# Tuning a minibinder against thioredoxin

The target is a thioredoxin from Alphaproteobacteria, a small protein that reduces disulfide bonds using a pair of cysteines. The binder is a helical miniprotein of 87 residues.

Target sequence: MKEVTDATFKSEVLNSGKPVLVKFGAEWCGPCRMLAPILEEVLAAESANFGIVSVDVDNCPKISAEYGIQSLPTMILFKGGENVAQFMGMMQKEDVISRVKEVI

Starting binder: RSFEELKGLSLEELERRAAEARARGADLDDPEQLEAAQRDPEFAELVALARQAYREYKEEHGDKEAARRRLRAMPEIFLLDYLRRQQ

Predicted structure:
Amino acid sequence: MKEVTDATFKSEVLNSGKPVLVKFGAEWCGPCRMLAPILEEVLAAESANFGIVSVDVDNCPKISAEYGIQSLPTMILFKGGENVAQFMGMMQKEDVISRVKEVI
Amino acid sequence: RSFEELKGLSLEELERRAAEARARGADLDDPEQLEAAQRDPEFAELVALARQAYREYKEEHGDKEAARRRLRAMPEIFLLDYLRRQQ
């Protein structure tokens, strides 16, 4: 799962040719680390339909402030450069897939 | 004030206080503790201050590993403080 930064967010997320699910987390956040392998499984299953990238909020103050990230983990789904859904907290693989596919 | 004191501590002292916090039940791996603490304005403010200090330390000292370890230690200390305020 690719990490994006304040410098690469526009090109990797906003200008992506397909929907992108962005996971916001931090190294000190245990649930964020536990979510990572779940999202790798989602990506392996759904990479044709949407991408998944991560943002480390400790290193990305501009993105975090812009999207009002107040709790971790938080996922935001972008489609056509727009924030179309938000999901907060831990989620299982099947829940991630079903909720993303409802919107895309 | 309390944050400024932590900011001035050595990495060894910060990590020792984090270990004490873990021994007393603070667990950043516990989703229930973290979710509850993140709704608390004081915890959120302290984490924001720690995040800013982490970036400043990296810039000033050029030591990414030390900065990372400092930031990892601080939220555990803040979590213990939050848990104690709830008792």

The site centres on the target's active-site region, from Glu27 to Met34, which includes Trp28, Cys29 and Pro31. Beside it lie a polar stretch from Asp56 to Pro61, a loop from Ile69 to Leu72, and the loop carrying Gly89 and Met90. The binder faces this surface with its third, fourth and fifth helices and the loop before the third.

All structures and binding effects described here come from computation, and none has been measured. Each trial mutates the best design so far, initially the starting binder, and is compared with it.

## Trial 1: R68K and P75K

Both mutations lie in the binder's fifth helix, where Arg68 forms a salt bridge with the target's Glu27 and Pro75 rests against its Trp28. The variant ranks far lower, and no reliable complex is predicted. Lysine keeps arginine's charge but has less reach, and at position 75 it brings a charge up to an aromatic ring. Either could be responsible.

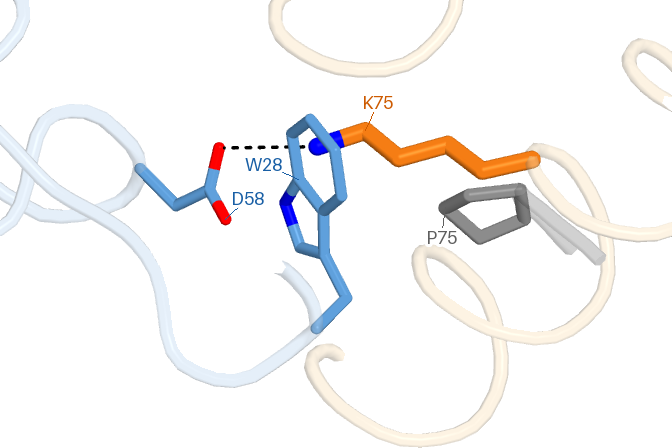
P75K near the target's Trp28 and Asp58, with the old side chain in gray, the new one in orange and target residues in blue. Here and below, any dashes link polar atoms that lie close in one sampled model; the text counts only contacts that most of the models share.

## Trial 2: L28S and P31A

The binder's Leu28 leans on the target's Trp28 and makes a backbone hydrogen bond with its Gly30, while the binder's Pro31 meets the target's own Pro31. With both shortened, predicted binding is far weaker and the placement becomes uncertain. Lost nonpolar surface over the active site is a plausible cause.

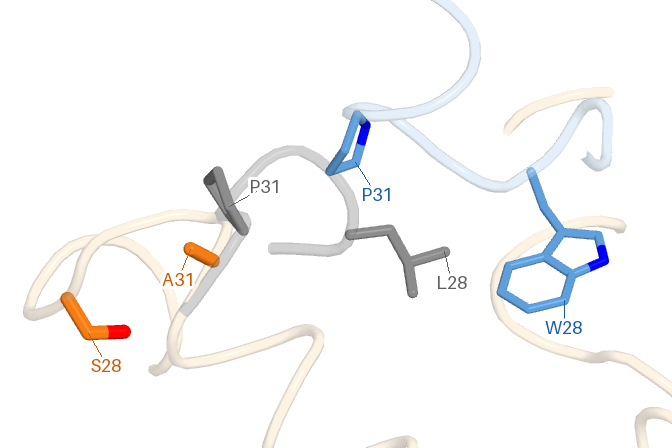
L28S and P31A, superimposed on the earlier pose, with the target's Trp28 and Pro31.

## Trial 3: Q38D, R51K and R55K

Gln38, in the binder's third helix, touches the target's Ser71 and hydrogen-bonds to the backbone of Leu72. From the fourth helix, Arg51 lies against the target's Val57 and pairs with Asp58, and Arg55 contacts Pro61. This combination ranks far lower, without a dependable docking arrangement. All three replacements are shorter, so lost reach may matter, but their effects cannot be separated.

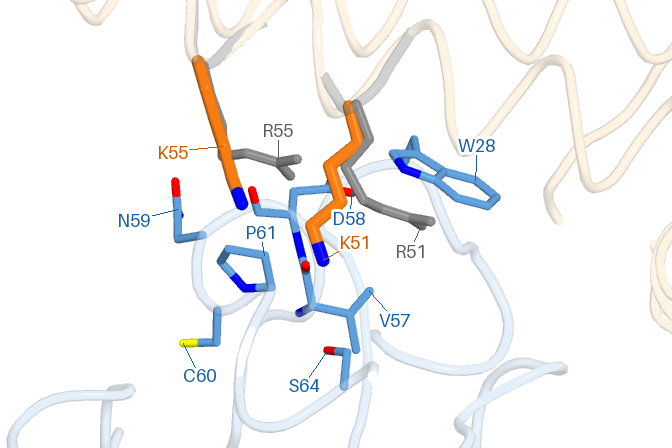
R51K and R55K, overlaid on the earlier pose, near the target's Val57, Asp58 and Pro61.

## Trial 4: D29E and R55Y

The binder's loop residue Asp29 forms a salt bridge with the target's Arg33, and Arg55 sits against the target's Pro61. Predicted binding falls steeply.

Glu29 keeps the bridge, and Tyr55 keeps the proline contact while bonding to the backbone of the target's Asp58. The binder's Pro31 also reaches Met34. However, its Tyr54 no longer lies against Asp58 and Asn59, and its Lys58 loses a hydrogen bond to Asn59. The cost may therefore come from disturbing these neighbours on the fourth helix.

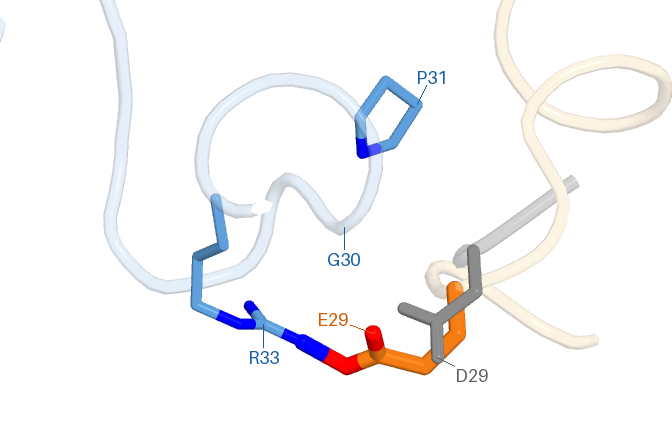
D29E beside the target's Gly30, Pro31 and Arg33.

## Trial 5: D29S, V47Y and L71N

Besides the binder's Asp29, partner of the target's Arg33, this trial changes Val47 and Leu71. Both touch the target's Trp28, and Leu71 also meets Asp58. The result ranks far lower, with no trustworthy binding geometry. Serine cannot make the salt bridge, tyrosine may crowd the tryptophan, and asparagine offers it a polar surface in place of an oily one.

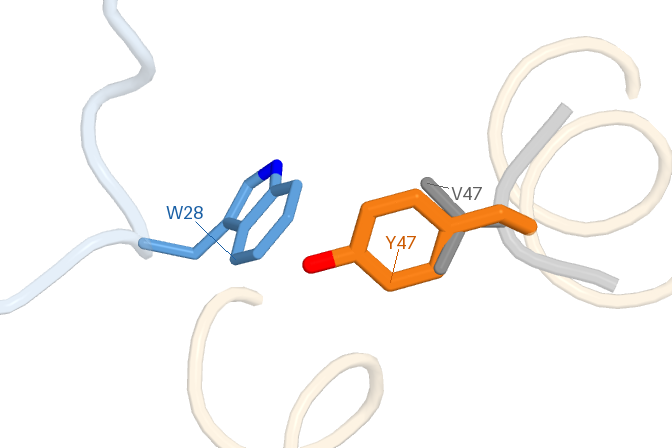
V47Y, placed in the earlier pose, next to the target's Trp28.

## Trial 6: L34F and Y82F

Leu34, in the binder's third helix, covers the target's Cys29 and Pro31, whereas Tyr82 has no persistent contact with the target. The ranking is essentially unchanged, and neither mutation is kept. Phe34 extends its contacts to the target's Trp28 and Leu72, and the binder's Gln38 now also rests against Leu72. There seems to be room for a ring here, though the added contact brings the pair no evident advantage.

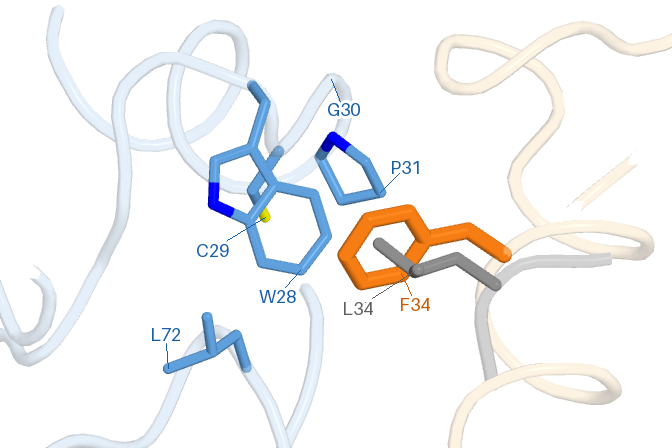
L34F among the target's Trp28, Cys29, Pro31 and Leu72.

## Trial 7: A18G and A44V

These alanines, in the binder's second and fourth helices, make no lasting contact with the target. The variant ranks higher and becomes the best design so far, carrying both mutations forward. Gly18 remains out of contact and Val44 only grazes the target's Gln70, so the contacts do little to explain the gain.

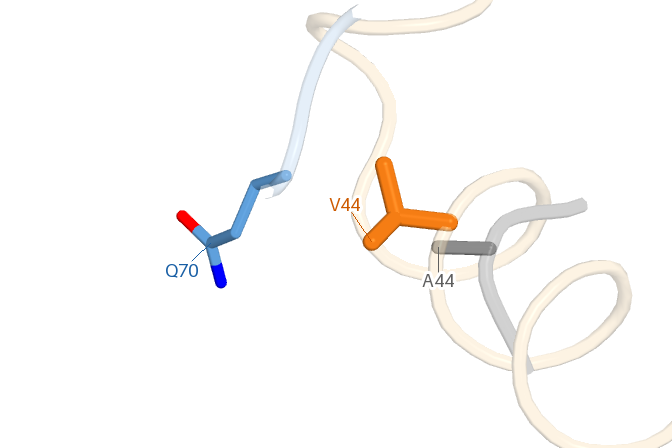
A44V near the target's Gln70.

## Trial 8: Q38V and L71H

The binder's Gln38 lies against the target's Ser71 and Leu72 and bonds to the latter's backbone. Its Leu71 touches Trp28 and Asp58. Predicted binding is much weaker, and the complex cannot be modelled with confidence. Valine has no side-chain group for that hydrogen bond, and histidine may suit the tryptophan's surroundings less well than leucine.

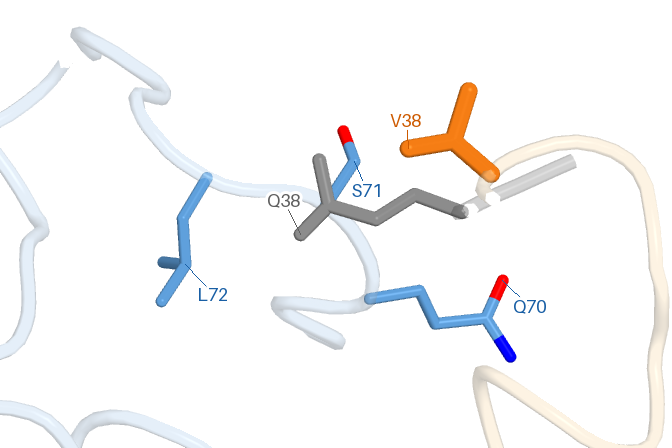
Q38V, superimposed on the earlier pose, beside the target's Gln70, Ser71 and Leu72.

## Trial 9: E35A, Q38I and P75F

The binder's Glu35 just brushes the target's Gly89, Gln38 bonds to the backbone of Leu72, and Pro75 contacts Trp28. Together the mutations rank far lower and leave the binder's position unresolved. Isoleucine, like valine, cannot replace the glutamine's hydrogen bond, and phenylalanine may be too bulky at position 75.

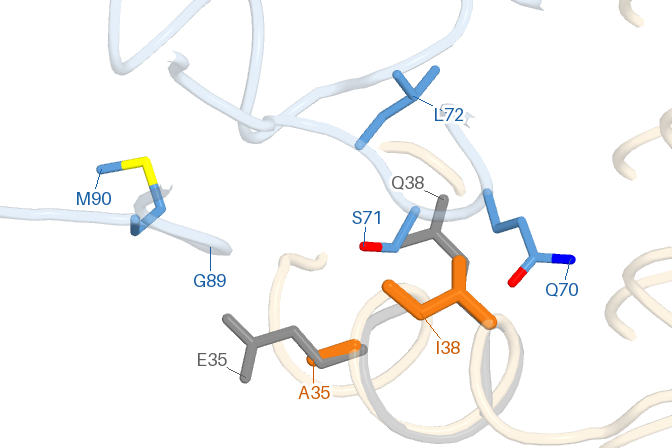
Q38I and E35A, overlaid on the earlier pose, near the target's Ser71, Leu72, Gly89 and Met90.

## Trial 10: D29H, R51K and R68A

Each of these binder residues makes a salt bridge: Asp29 with the target's Arg33, Arg51 with Asp58, and Arg68 with Glu27. Asp29 also touches Gly30, and Arg51 touches Val57. A large drop in predicted binding follows, with no convincing complex. Removing two charge pairs and altering the third is probably too much at once.

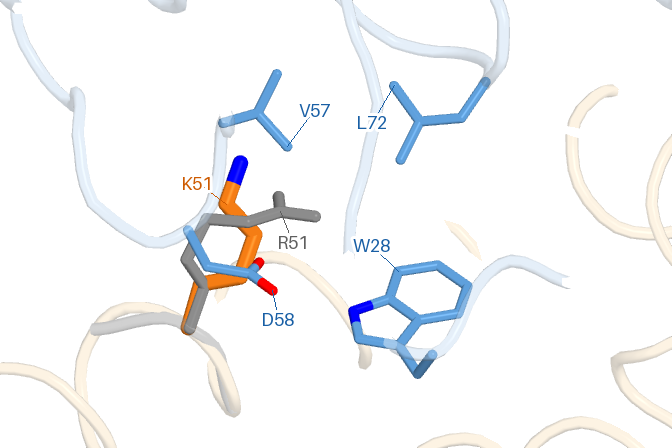
R51K, placed in the earlier pose, with the target's Trp28, Val57, Asp58 and Leu72.

## Trial 11: P31V and K64E

The binder's Pro31 meets the target's Pro31, while Lys64, in the fifth helix, has no regular partner on the target. Predicted binding is stronger, and both mutations join the best design so far.

Val31 keeps the proline contact and adds the target's Met90, a good match for a branched nonpolar side chain. Glu64 only skims Asn59, but the binder's Arg68 gains salt bridges to Asp56 and Asp58, while its Asp29 loses touch with Gly30. The benefit could come from the wider nonpolar contact, from a better-placed arginine, or from both.

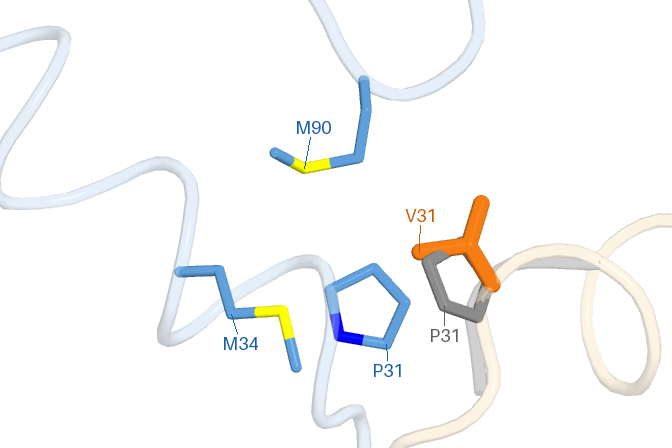
P31V with the target's Pro31, Met34 and Met90.

## Trial 12: L71Y and R72H

In the binder's fifth helix, Leu71 rests against the target's Trp28 and Asp58, and Arg72 lightly touches Glu27 and Trp28. This pair ranks lower.

Tyr71 keeps the leucine's contacts and hydrogen-bonds to Trp28. His72 settles against Glu27 and Trp28 and bonds to Asp58. Meanwhile the binder's Arg68 loses its bridges to Asp56 and Asp58, which suggests that the new hydrogen bonds do not make up for those charge pairs.

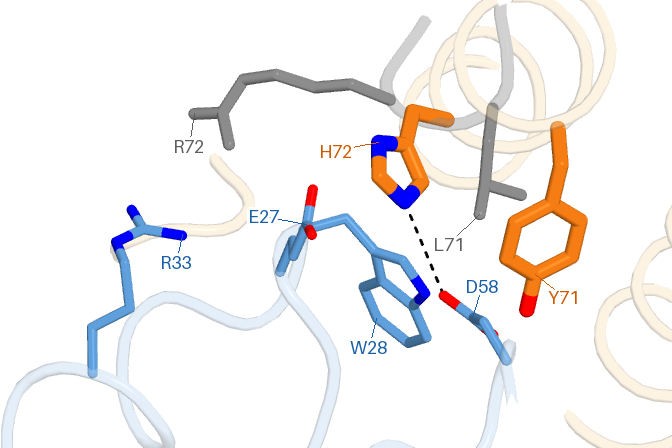
R72H and L71Y near the target's Glu27, Trp28 and Asp58.

## Trial 13: A48E, P75V and L80G

Of these binder residues, only Pro75 consistently touches the target, at Trp28. Ala48 is in the fourth helix and Leu80 in the fifth. The trio ranks higher, and all three are carried into the best design so far.

Val75 stays against the tryptophan, Glu48 grazes the target's Ile69, and Gly80 remains out of contact. Valine is compact and nonpolar, unlike the lysine and phenylalanine tried here earlier. Still, the contacts change too little to show where the gain comes from.

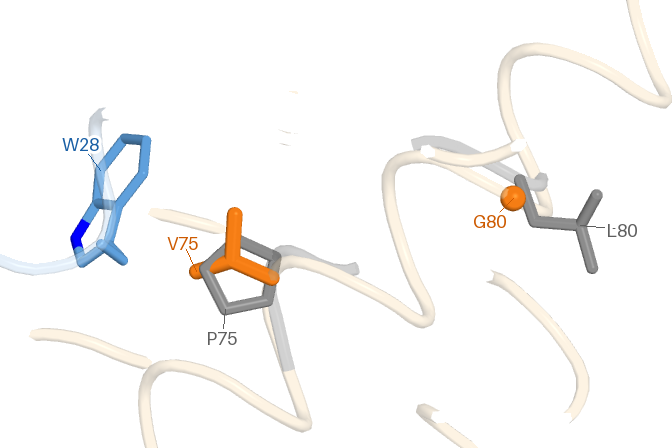
P75V and L80G, with the target's Trp28.

## Trial 14: L28K and R55K

The binder's Leu28 contacts the target's Trp28 and bonds through its backbone to Gly30. Arg55 touches Pro61 and, in this design, hydrogen-bonds to the backbone of Asp58. With two lysines instead, predicted binding is far weaker.

The binder shifts, and neither lysine holds a contact. Its Val31 and Leu34 now meet the target's Met34, having lost Pro31 and Trp28 respectively. The target's Arg33 loses its bridge to the binder's Asp29 and ends up near the like-charged Arg22. A charge in place of the leucine may have loosened the loop's hold, although R55K could contribute.

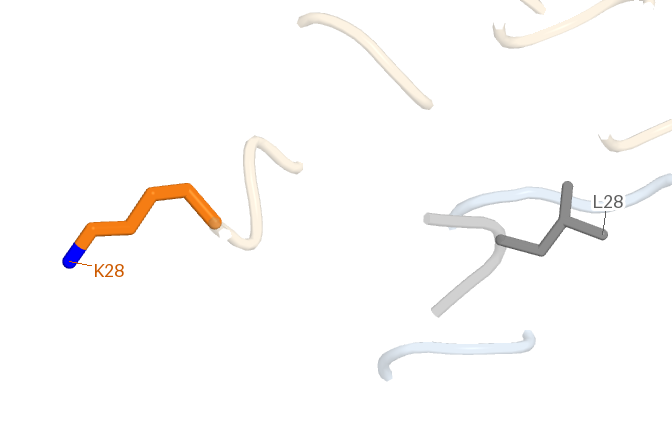
L28K, with the earlier binder superimposed on the variant's pose and no target residue near enough to draw.

## Trial 15: R51Q, Y54K and R68P

The binder's Arg51 pairs with the target's Asp58 and touches Val57. Tyr54 lies against Asp58 and Asn59, hydrogen-bonding to the latter, and Arg68 bridges to Glu27 and Asp56. The variant ranks lower.

Gln51 still bonds to Asp58 and Lys54 to Asn59, but Pro68 hardly reaches Glu27, and the binder's Lys58 loses its bond to Asn59. A complex can evidently be modelled without these two arginines. The lost salt bridges and aromatic contact probably weaken it, and proline may also strain the helix.

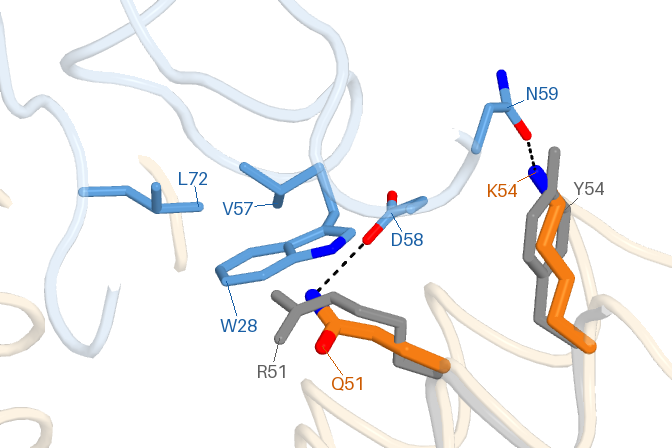
R51Q and Y54K near the target's Val57, Asp58 and Asn59.

## Trial 16: R51Y and R68M

The same two binder arginines, which pair with the target's Asp58, Glu27 and Asp56, give way to larger neutral residues than in the previous trial. Predicted binding drops sharply, and no reliable placement emerges. Lost charge is unlikely to be the whole explanation, since the previous variant also lacked both arginines. A bulky tyrosine may additionally fit poorly against Val57 and Asp58.

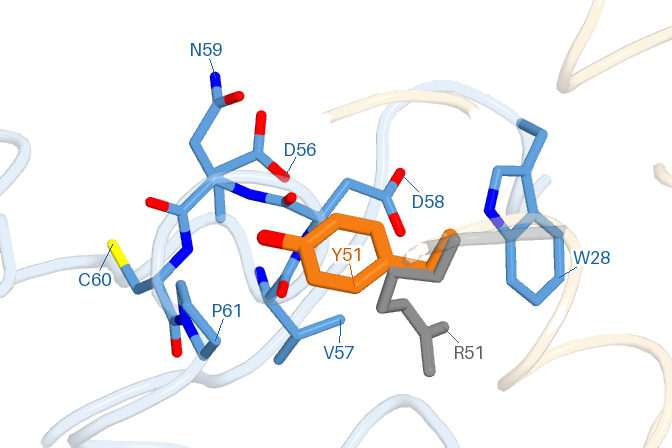
R51Y, overlaid on the earlier pose, beside the target's Asp56, Val57, Asp58 and Asn59.

## Trial 17: L28M and R55W

The binder's Leu28 meets the target's Trp28 and Gly30, and Arg55 engages Pro61 and the backbone of Asp58. The mutated design ranks lower.

Met28 preserves both of the leucine's interactions. Trp55 rests against the target's Asn59 and gives up the arginine's contacts. Elsewhere, the binder's Glu64 gains a hydrogen bond to Asn59, while its Arg68 no longer lies closely against Glu27. The contacts make position 55 the likelier source of the loss, but neither mutation is tested alone.

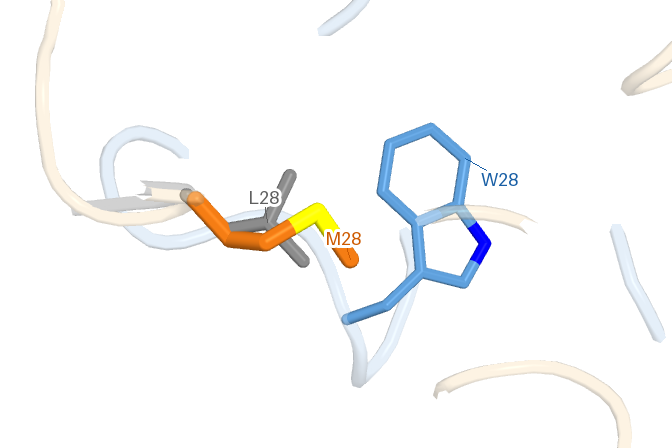
L28M beside the target's Trp28.

## The final design

The best design overall comes from trial 13 and carries A18G, P31V, A44V, A48E, K64E, P75V and L80G. It ranks far higher than the starting binder, and its interface is predicted with confidence.

Final binder: RSFEELKGLSLEELERRGAEARARGADLDDVEQLEAAQRDPEFVELVELARQAYREYKEEHGDEEAARRRLRAMVEIFLGDYLRRQQ

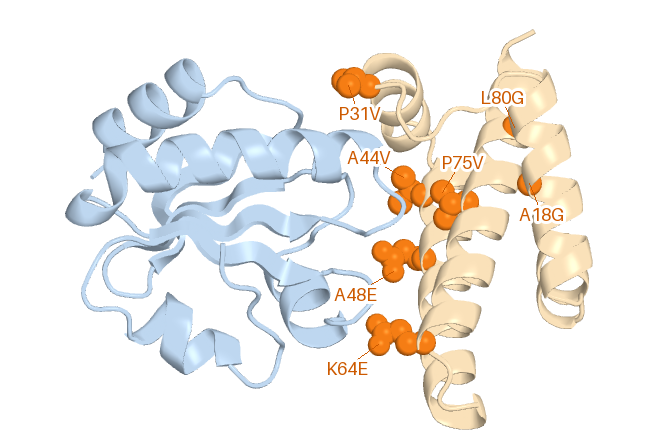
The final complex, with the target in pale blue, the binder in pale orange and side chains that differ from the start as orange spheres.

## What this target wants from a binder

The predictions favor a close nonpolar wrap around the target's Trp28, supplied by the binder's Leu28, Leu34, Val47, Leu71 and Val75, with Arg72 alongside. Valine at binder position 31 extends this patch across the target's Pro31 to Met90. Position 34 appears to accept phenylalanine as well as leucine. Variants with polar or charged residues at 28, 71 or 75, or with large rings at 47 or 75, all rank lower.

Around that patch, the predictions favor specific polar partners. The binder's Asp29 pairs with the target's Arg33, Arg51 with Asp58, and Arg68 with Glu27 and Asp56. Gln38 and Arg55 bond to the backbones of the target's Leu72 and Asp58, while Tyr54 and Lys58 hold Asn59. No variant that replaces Asp29, Gln38 or the arginines at 51, 55 and 68 matches its parent, even with a residue of the same charge.

Because every trial combines mutations, these preferences are inferences. They favor keeping the polar network intact, using modest nonpolar side chains over the active site, and avoiding extra contacts that come at the expense of existing salt bridges.